Antibody Fv design against 7,8-dihydroneopterin aldolase

The target was 7,8-dihydroneopterin aldolase, a folate biosynthesis enzyme, from Saprospiraceae. The site was a largely helical, highly charged surface with a small hydrophobic patch and an adjoining loop.

Target sequence, possibly a single domain: MAKIKLDGMSFYAHHGYYTHERTRGNNYMVDVTVETNIDGAALDDDLHQTINYEIIYRICSDIMEEPCKLIETVAFRIAHEIKKTFPKLKNIVVVLHKIKPELGGPVQSAQIIYKLK

Starting heavy (HC) and light (LC) variable domains: VH: EVQLQESGPSLVKPSQTLSLTCSVTGDSVTDDSWSWIRKFPGNKLEYMGYIGPIGGTTYHPSLKSRISITRDTSKNQYYLQLNSVTTEDTATYYCARTRYDYWGQGTSVTVSS VL: DIVLTQSPATLSVTPGDSVSLSCRASQSATITVHWYQQKSHESPRLLIKYASILESGIPSRFSGSGSGTDFTLSINSVETEDFGMYFCQQNNKRQKTFGGGTKLEIK

Co-folded model of the target and the binder:
Amino acid sequence: MAKIKLDGMSFYAHHGYYTHERTRGNNYMVDVTVETNIDGAALDDDLHQTINYEIIYRICSDIMEEPCKLIETVAFRIAHEIKKTFPKLKNIVVVLHKIKPELGGPVQSAQIIYKLK
Amino acid sequence: EVQLQESGPSLVKPSQTLSLTCSVTGDSVTDDSWSWIRKFPGNKLEYMGYIGPIGGTTYHPSLKSRISITRDTSKNQYYLQLNSVTTEDTATYYCARTRYDYWGQGTSVTVSS
Amino acid sequence: DIVLTQSPATLSVTPGDSVSLSCRASQSATITVHWYQQKSHESPRLLIKYASILESGIPSRFSGSGSGTDFTLSINSVETEDFGMYFCQQNNKRQKTFGGGTKLEIK
């Protein structure tokens, strides 16, 4: 079993509880970690026997284009769509970062970490 | 199991507004994005638009001036309104979850005098 | 706008034949091409997503391949229940378009 990570996927998106947040938008970053078996792909140098990073990216991109009120809802949707698309994946972890959130003072990011076994 | 069912008139006169309802069971209209697609005579499919989890809409540019997609979360329904129809709007109309894994049965609409 | 061109428009085959259906995009669609089957008087059914991922419950005789502008749906040993229309569909960021379809019919 190996851990595969797709880190630092950047998106401009319109999630948020308040209407002004959704109108203005914000910068977000997504990290995805999954566990999978890569022994066949590594032995044969065969992309078709390992996880396709491009599909994971497209799942994230599609879901990030659909505004939600809560960032945990976004992370939930990403994790479950990855699982539906690749049922054999284990321990899917999605980290969604809202960059420089408006909290009344300087904050680098607010994050939700969603784990799906 | 997610199920979708279209309802509305089968005949609409030119220049009128076509109004259709999609009833959703097995999922909430606030938990995903929901689309309208139509199939013209001759088997051409056209994506029309969708309504997202918080009620935001995205429409195909060719329809943007005449289309409205709305919802009623208490009834778990979403709606299509297409204004100023012509005979070219004659089609079978489908509601579907946006990733198209679940479709309604379709409703046939004829636009005719 | 990305235009999807499917060929052939009609494909006549005998059950047991293996076939390939083509979908060509006017611009790169990357891997965001999905395939649907629609039989007479039925709703479309998702077969393949993201060019190559078989949807749950779809027989393994169906497969998909391609990226960029050229995409293929293959059916290994066509069965009588496979006859009908096949559509490709793409998501280009903000627009979703369907191909014109290929009719798979009995020879």

Numbering is sequential along each chain, and residues without an HC or LC label belong to the target. All structures, and all gains, losses and ties described here, were computed rather than measured. Each round was built on and compared with the baseline, the best design up to that point.

1. With HC Asp32His, HC Ile54Phe, HC Asp101Glu and LC Ile31Val, predicted binding was stronger, and this became the baseline. HC His32 gave up a salt bridge to Arg77 but removed a negative charge beside Glu66. HC Phe54 kept the packing on Arg22, Pro67, Cys68 and Lys69, now with a broad ring. HC Glu101 lost the salt bridge to Lys84, while LC Val31 added Arg58 to its contacts with Glu54 and Ile55. Backbone hydrogen bonds to Arg77 and Glu66 also appeared. Relief of charge repulsion may have helped, but no mutation could be credited individually.

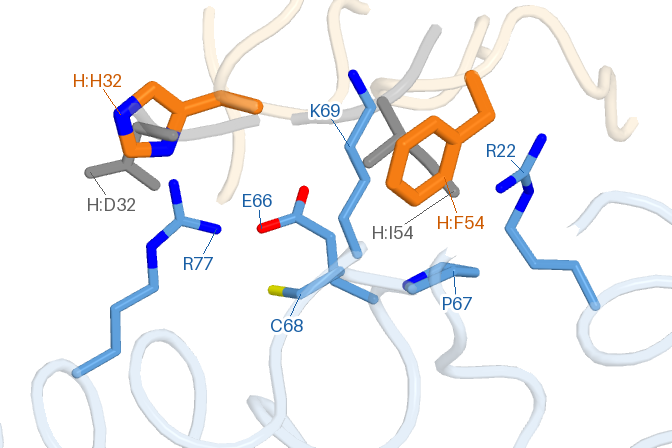
HC Ile54Phe and HC Asp32His near Arg22, Glu66 to Lys69 and Arg77, with old side chains gray, new ones orange and target residues blue. Only one of the repeated predictions is pictured each time, with dashes for its possible hydrogen bonds; the description keeps to bonds found in a majority of the models.

2. LC Asn92Leu and LC Lys93His were predicted to boost binding and were carried forward. LC Leu92 grazed Arg58, which the asparagine had not steadily reached, and LC His93 lost the lysine's contact with Glu65. HC Arg99 also lost its salt bridge to Glu81, so the contacts did not explain the gain.

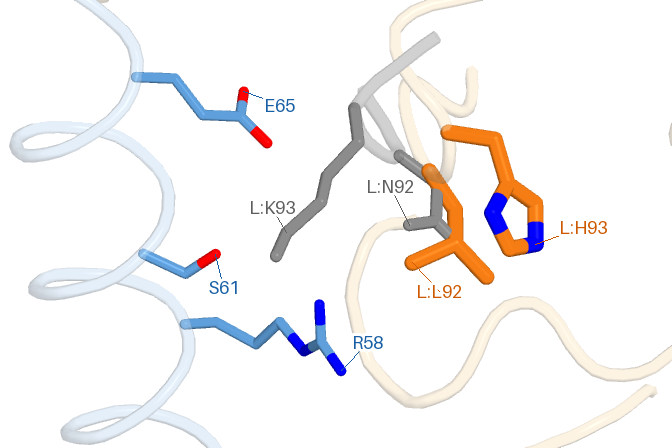
LC Lys93His and LC Asn92Leu with Arg58, Ser61 and Glu65.

3. Combining HC Asp31Ser, HC Tyr100Gln, LC Tyr50Arg and LC Leu92Phe made predicted binding far weaker. The variant could not be placed reliably on the target. LC Tyr50 had lain against Ile55, Arg58, Ile59 and Asp62 and hydrogen-bonded to the last. Putting a positive charge beside two isoleucines and an arginine was a plausible cause, though not an isolated one.

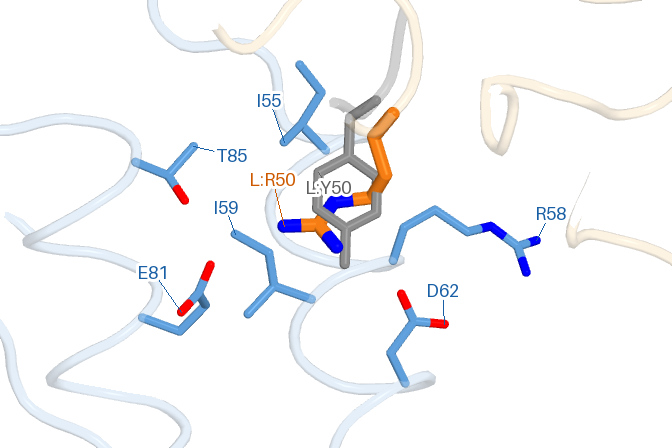
LC Tyr50Arg, laid onto the baseline pose, with Ile55, Arg58, Ile59 and Asp62.

4. The variant with LC Val31Tyr and LC Glu55Tyr was expected to be a much weaker binder. Its position on the target was uncertain. LC Val31 had fitted against Glu54 and Ile55, whereas LC Glu55 had only brushed Lys84, so crowding at LC position 31 seemed the likelier problem.

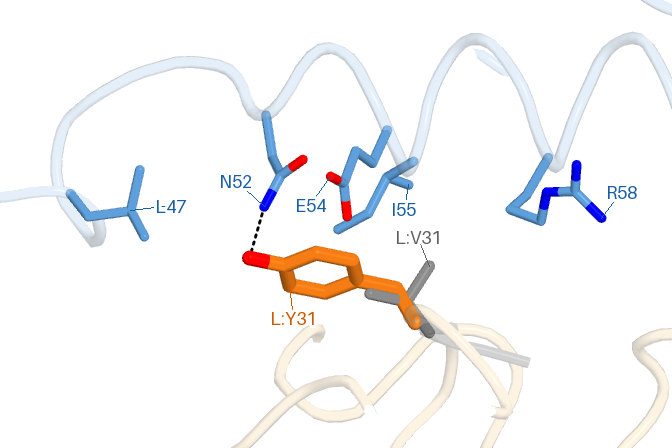
LC Val31Tyr with Asn52, Glu54, Ile55 and Arg58.

5. With LC Thr32Ser, the modelled interface improved, giving a new baseline. The threonine had rested on Arg58, and the serine touched it only lightly, while framework residue LC Ser67 gained a hydrogen bond to Glu54. Removing one methyl group may have let the light chain settle more favorably against this helix.

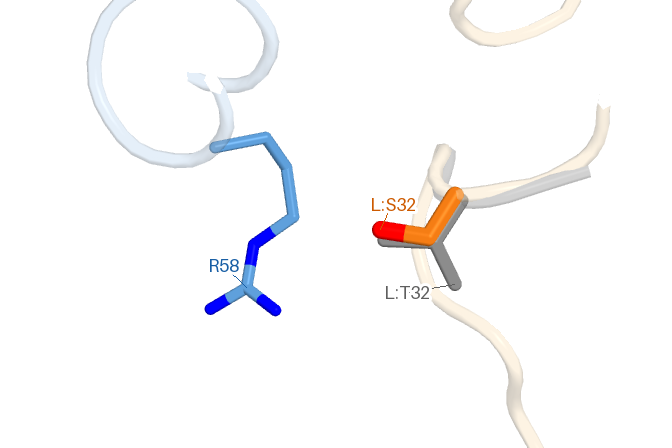
LC Thr32Ser beside Arg58.

6. HC Asp31Asn with LC Ser52Ala left predicted binding about the same, and neither was kept. HC position 31 still hydrogen-bonded to Arg77 through its backbone, an interaction that does not require a charged side chain. LC Ala52 lost a marginal contact with Ile55, and HC Arg99 regained its salt bridge to Glu81.

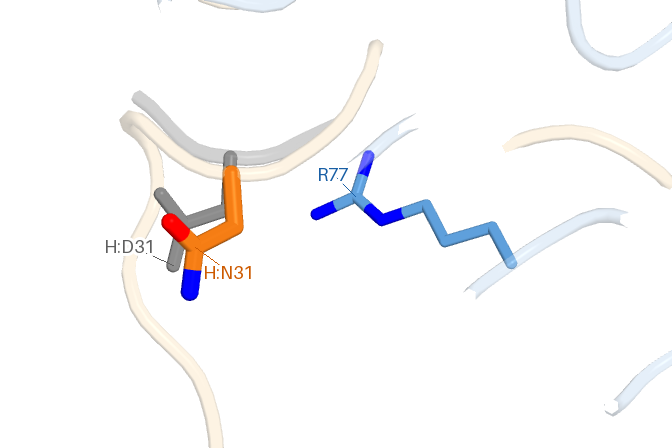
HC Asp31Asn beside Arg77.

7. HC Phe54Tyr and LC Tyr50Trp were predicted to diminish binding. HC Tyr54 kept its packing and added a hydrogen bond to the Lys69 backbone. LC Trp50 covered the same helix but lost the hydrogen bond to Asp62, which paired with HC Arg99 instead, and LC Lys49 no longer packed against Thr85. Losing the LC Tyr50 hydroxyl may have outweighed the new bonds, although the two mutations were not separated.

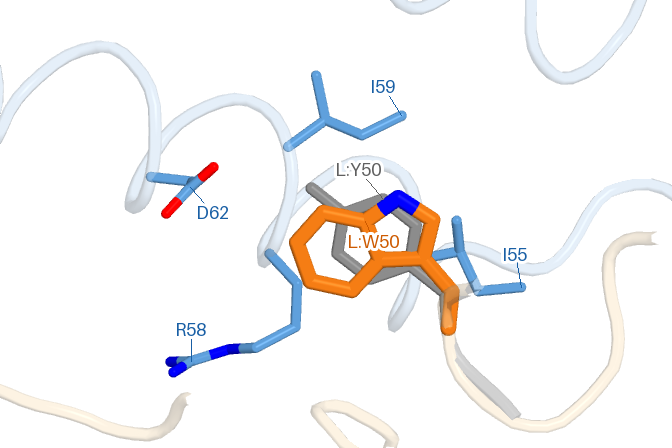
LC Tyr50Trp with Ile55, Arg58, Ile59 and Asp62.

8. For LC Val31His, predicted binding was weaker. The histidine hydrogen-bonded to Asn52 and Glu54 and still lay against Glu54 and Ile55, but the valine's contact with Arg58 disappeared, as did the bond from LC Ser67 to Glu54. Together with round 4, this suggested that a compact aliphatic group suited the spot better than a ring, even one able to form hydrogen bonds.

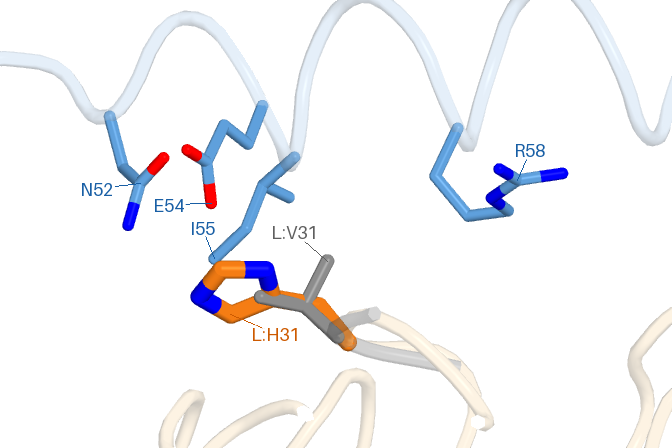
LC Val31His with Asn52, Glu54, Ile55 and Arg58.

9. HC Ser33Thr made no appreciable difference to predicted binding and was not adopted. Both residues hydrogen-bonded to Glu66 through backbone and side chain, so the extra methyl group appeared tolerated but unhelpful.

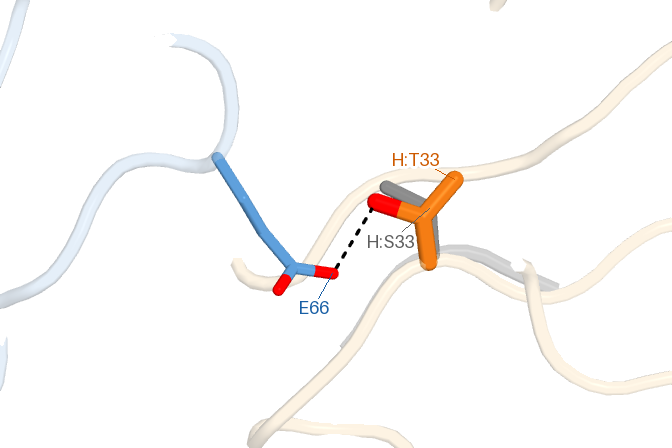
HC Ser33Thr beside Glu66.

10. After LC Lys96Val, the modelled interface was essentially unchanged, and the baseline stood. Neither residue made a lasting contact with the target, consistent with the neutral result.

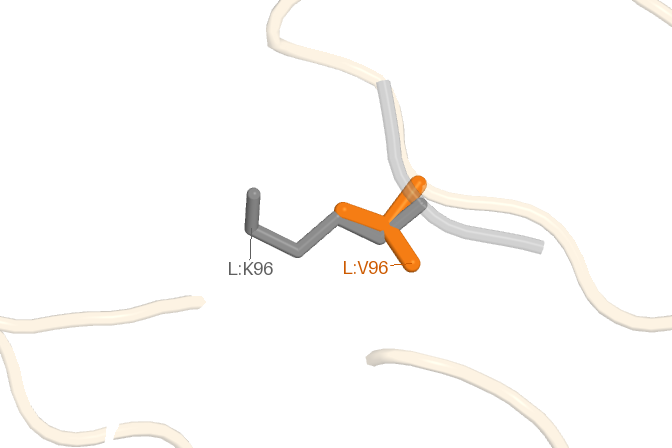
LC Lys96Val, with no target residue close enough to draw.

11. Pairing HC Phe54Met with LC Val31Tyr was predicted to diminish binding sharply. No dependable pose emerged. Methionine removed the ring that had covered Arg22 and the Pro67 to Lys69 loop, but LC Tyr31 was shared with round 4. That made the tyrosine the stronger suspect and left the methionine's effect unresolved.

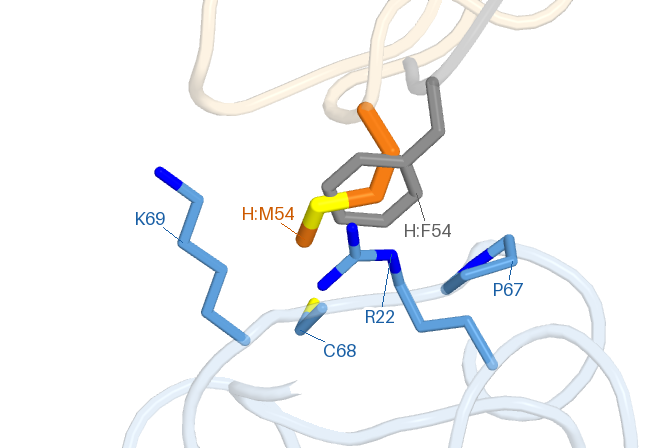
HC Phe54Met with Arg22, Pro67, Cys68 and Lys69.

12. With HC Arg99Lys, LC Tyr50Gly, LC Ile53Val and LC Arg94Gln, the modelled interface deteriorated severely. Again the binder had no well-defined placement. In the baseline, HC Arg99 formed a salt bridge with Glu66, and LC Arg94 had no stable partner. Deleting the LC Tyr50 ring while shortening LC Ile53, which lay on Ile55, Thr85 and Phe86, probably stripped much of the cover from the hydrophobic patch.

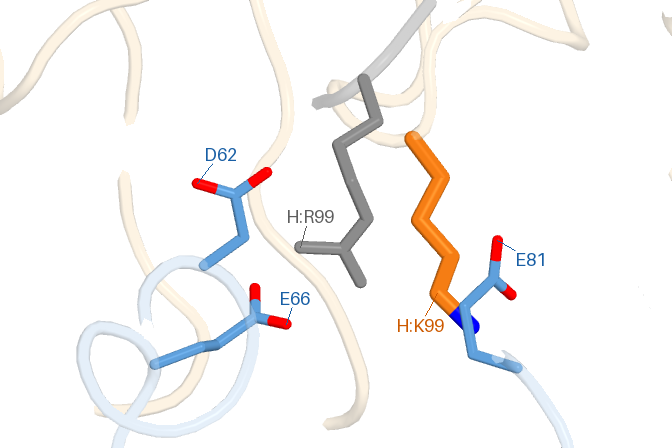
HC Arg99Lys, laid onto the baseline pose, with Asp62, Glu66 and Glu81.

13. HC Asp31Glu was expected to bind about as well as the baseline and was not retained. The longer side chain added a salt bridge to Arg77 while the backbone hydrogen bond persisted. As in round 6, charge here seemed to matter little, perhaps because water competes for such ion pairs.

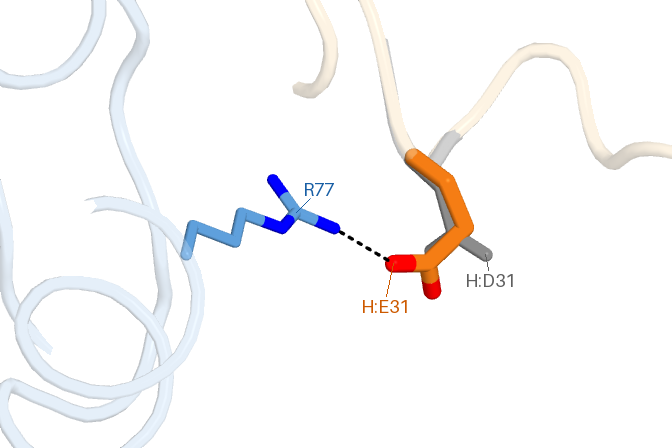
HC Asp31Glu beside Arg77.

14. When LC Thr30His, LC Ile53His, LC Leu92Trp and LC His93Trp were introduced together, predicted binding was much weaker. LC His30 gained a hydrogen bond to Glu54, but LC His53 lost Ile55 while keeping Thr85 and Phe86. LC Trp92 lay on Arg58 as the leucine had, and LC Trp93 lost a faint contact with Glu65. The contact of LC Val31 with Arg58 and the bond from LC Ser67 to Glu54 both vanished, as in round 8. A polar ring on the hydrophobic patch and added bulk nearby may both have contributed.

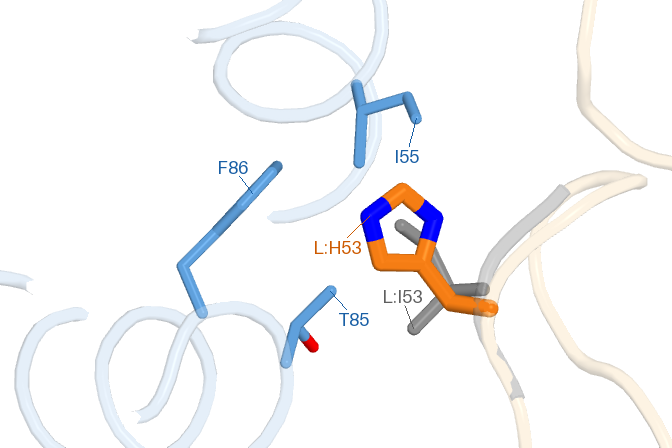
LC Ile53His with Ile55, Thr85 and Phe86.

15. With HC Thr98Leu and LC Lys96Val, the design was expected to be a stronger binder and became the baseline. Neither position contacted the target steadily, before or after. However, LC Ser32 gained a hydrogen bond to Arg58, LC His93 gained one to Glu65, and LC Arg94 came to rest on Glu65. Since LC Lys96Val alone had been neutral, HC Leu98 or the combination was responsible, possibly by adjusting how the binding loops sat.

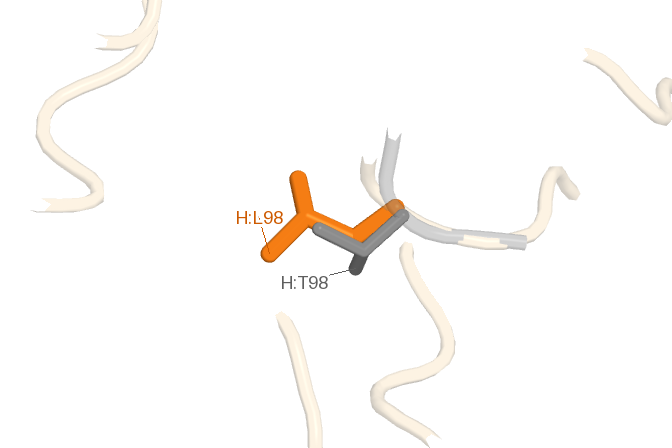
HC Thr98Leu, with no target residue close enough to draw.

16. HC Arg99Gly was predicted to boost binding and was kept. The arginine had lain against Asp62 and hydrogen-bonded to its backbone, whereas glycine made no stable contact. Instead, HC Tyr100 gained a hydrogen bond to Glu81, and HC Glu101 formed a salt bridge with Lys84. LC Lys49 no longer sat close to the like-charged Lys84, though HC Pro53 lost contact with Pro67. The arginine had changed partners repeatedly between models, and removing it may have freed the loop to place its neighbors better.

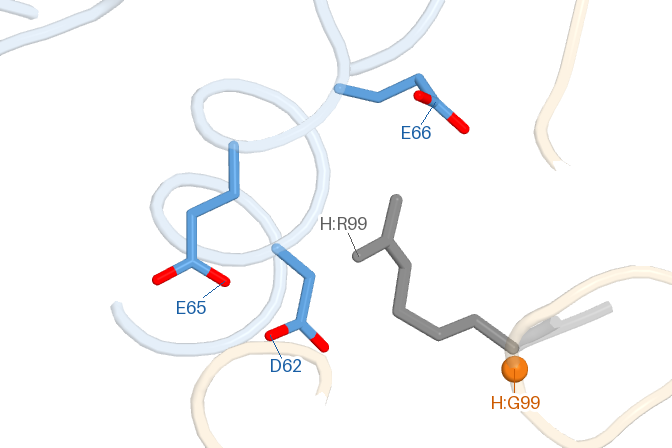
HC Arg99Gly with Asp62, Glu65 and Glu66.

The round 16 design was the best overall, with a confidently modelled interface and far stronger predicted binding than the start. It carried HC Asp32His, Ile54Phe, Thr98Leu, Arg99Gly and Asp101Glu, together with LC Ile31Val, Thr32Ser, Asn92Leu, Lys93His and Lys96Val.

Final sequences: VH: EVQLQESGPSLVKPSQTLSLTCSVTGDSVTDHSWSWIRKFPGNKLEYMGYIGPFGGTTYHPSLKSRISITRDTSKNQYYLQLNSVTTEDTATYYCARLGYEYWGQGTSVTVSS VL: DIVLTQSPATLSVTPGDSVSLSCRASQSATVSVHWYQQKSHESPRLLIKYASILESGIPSRFSGSGSGTDFTLSINSVETEDFGMYFCQQNLHRQVTFGGGTKLEIK

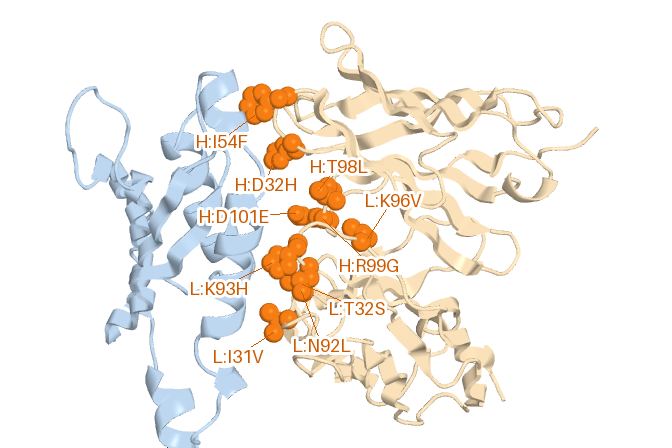
The final complex, with the target pale blue, the binder pale orange and side chains that differ from the start as orange spheres.

Overall, the predictions favored covering the Ile55, Ile59 and Phe86 patch with LC Tyr50 and aliphatic LC Ile53, with the tyrosine hydroxyl reaching Asp62. Beside Glu54 and Arg58, they favored small residues, LC Val31 and LC Ser32, with LC Ser67 bonding to Glu54. HC Phe54 supplied hydrophobic packing on Arg22 and the Pro67 to Lys69 loop, and a small hydroxyl residue at HC position 33 held Glu66. HC position 31 used its backbone to bind Arg77 and accepted Asp, Asn or Glu. Leucine at HC position 98, alongside LC Val96, and glycine at HC position 99 appeared to help indirectly, supporting polar contacts with Glu65, Glu81 and Lys84. The predictions argued against rings at LC position 31 and, less certainly because other mutations came with them, against replacing LC Tyr50 or LC Ile53. They also gave little reason to add a hydrogen bond or salt bridge at the expense of existing packing.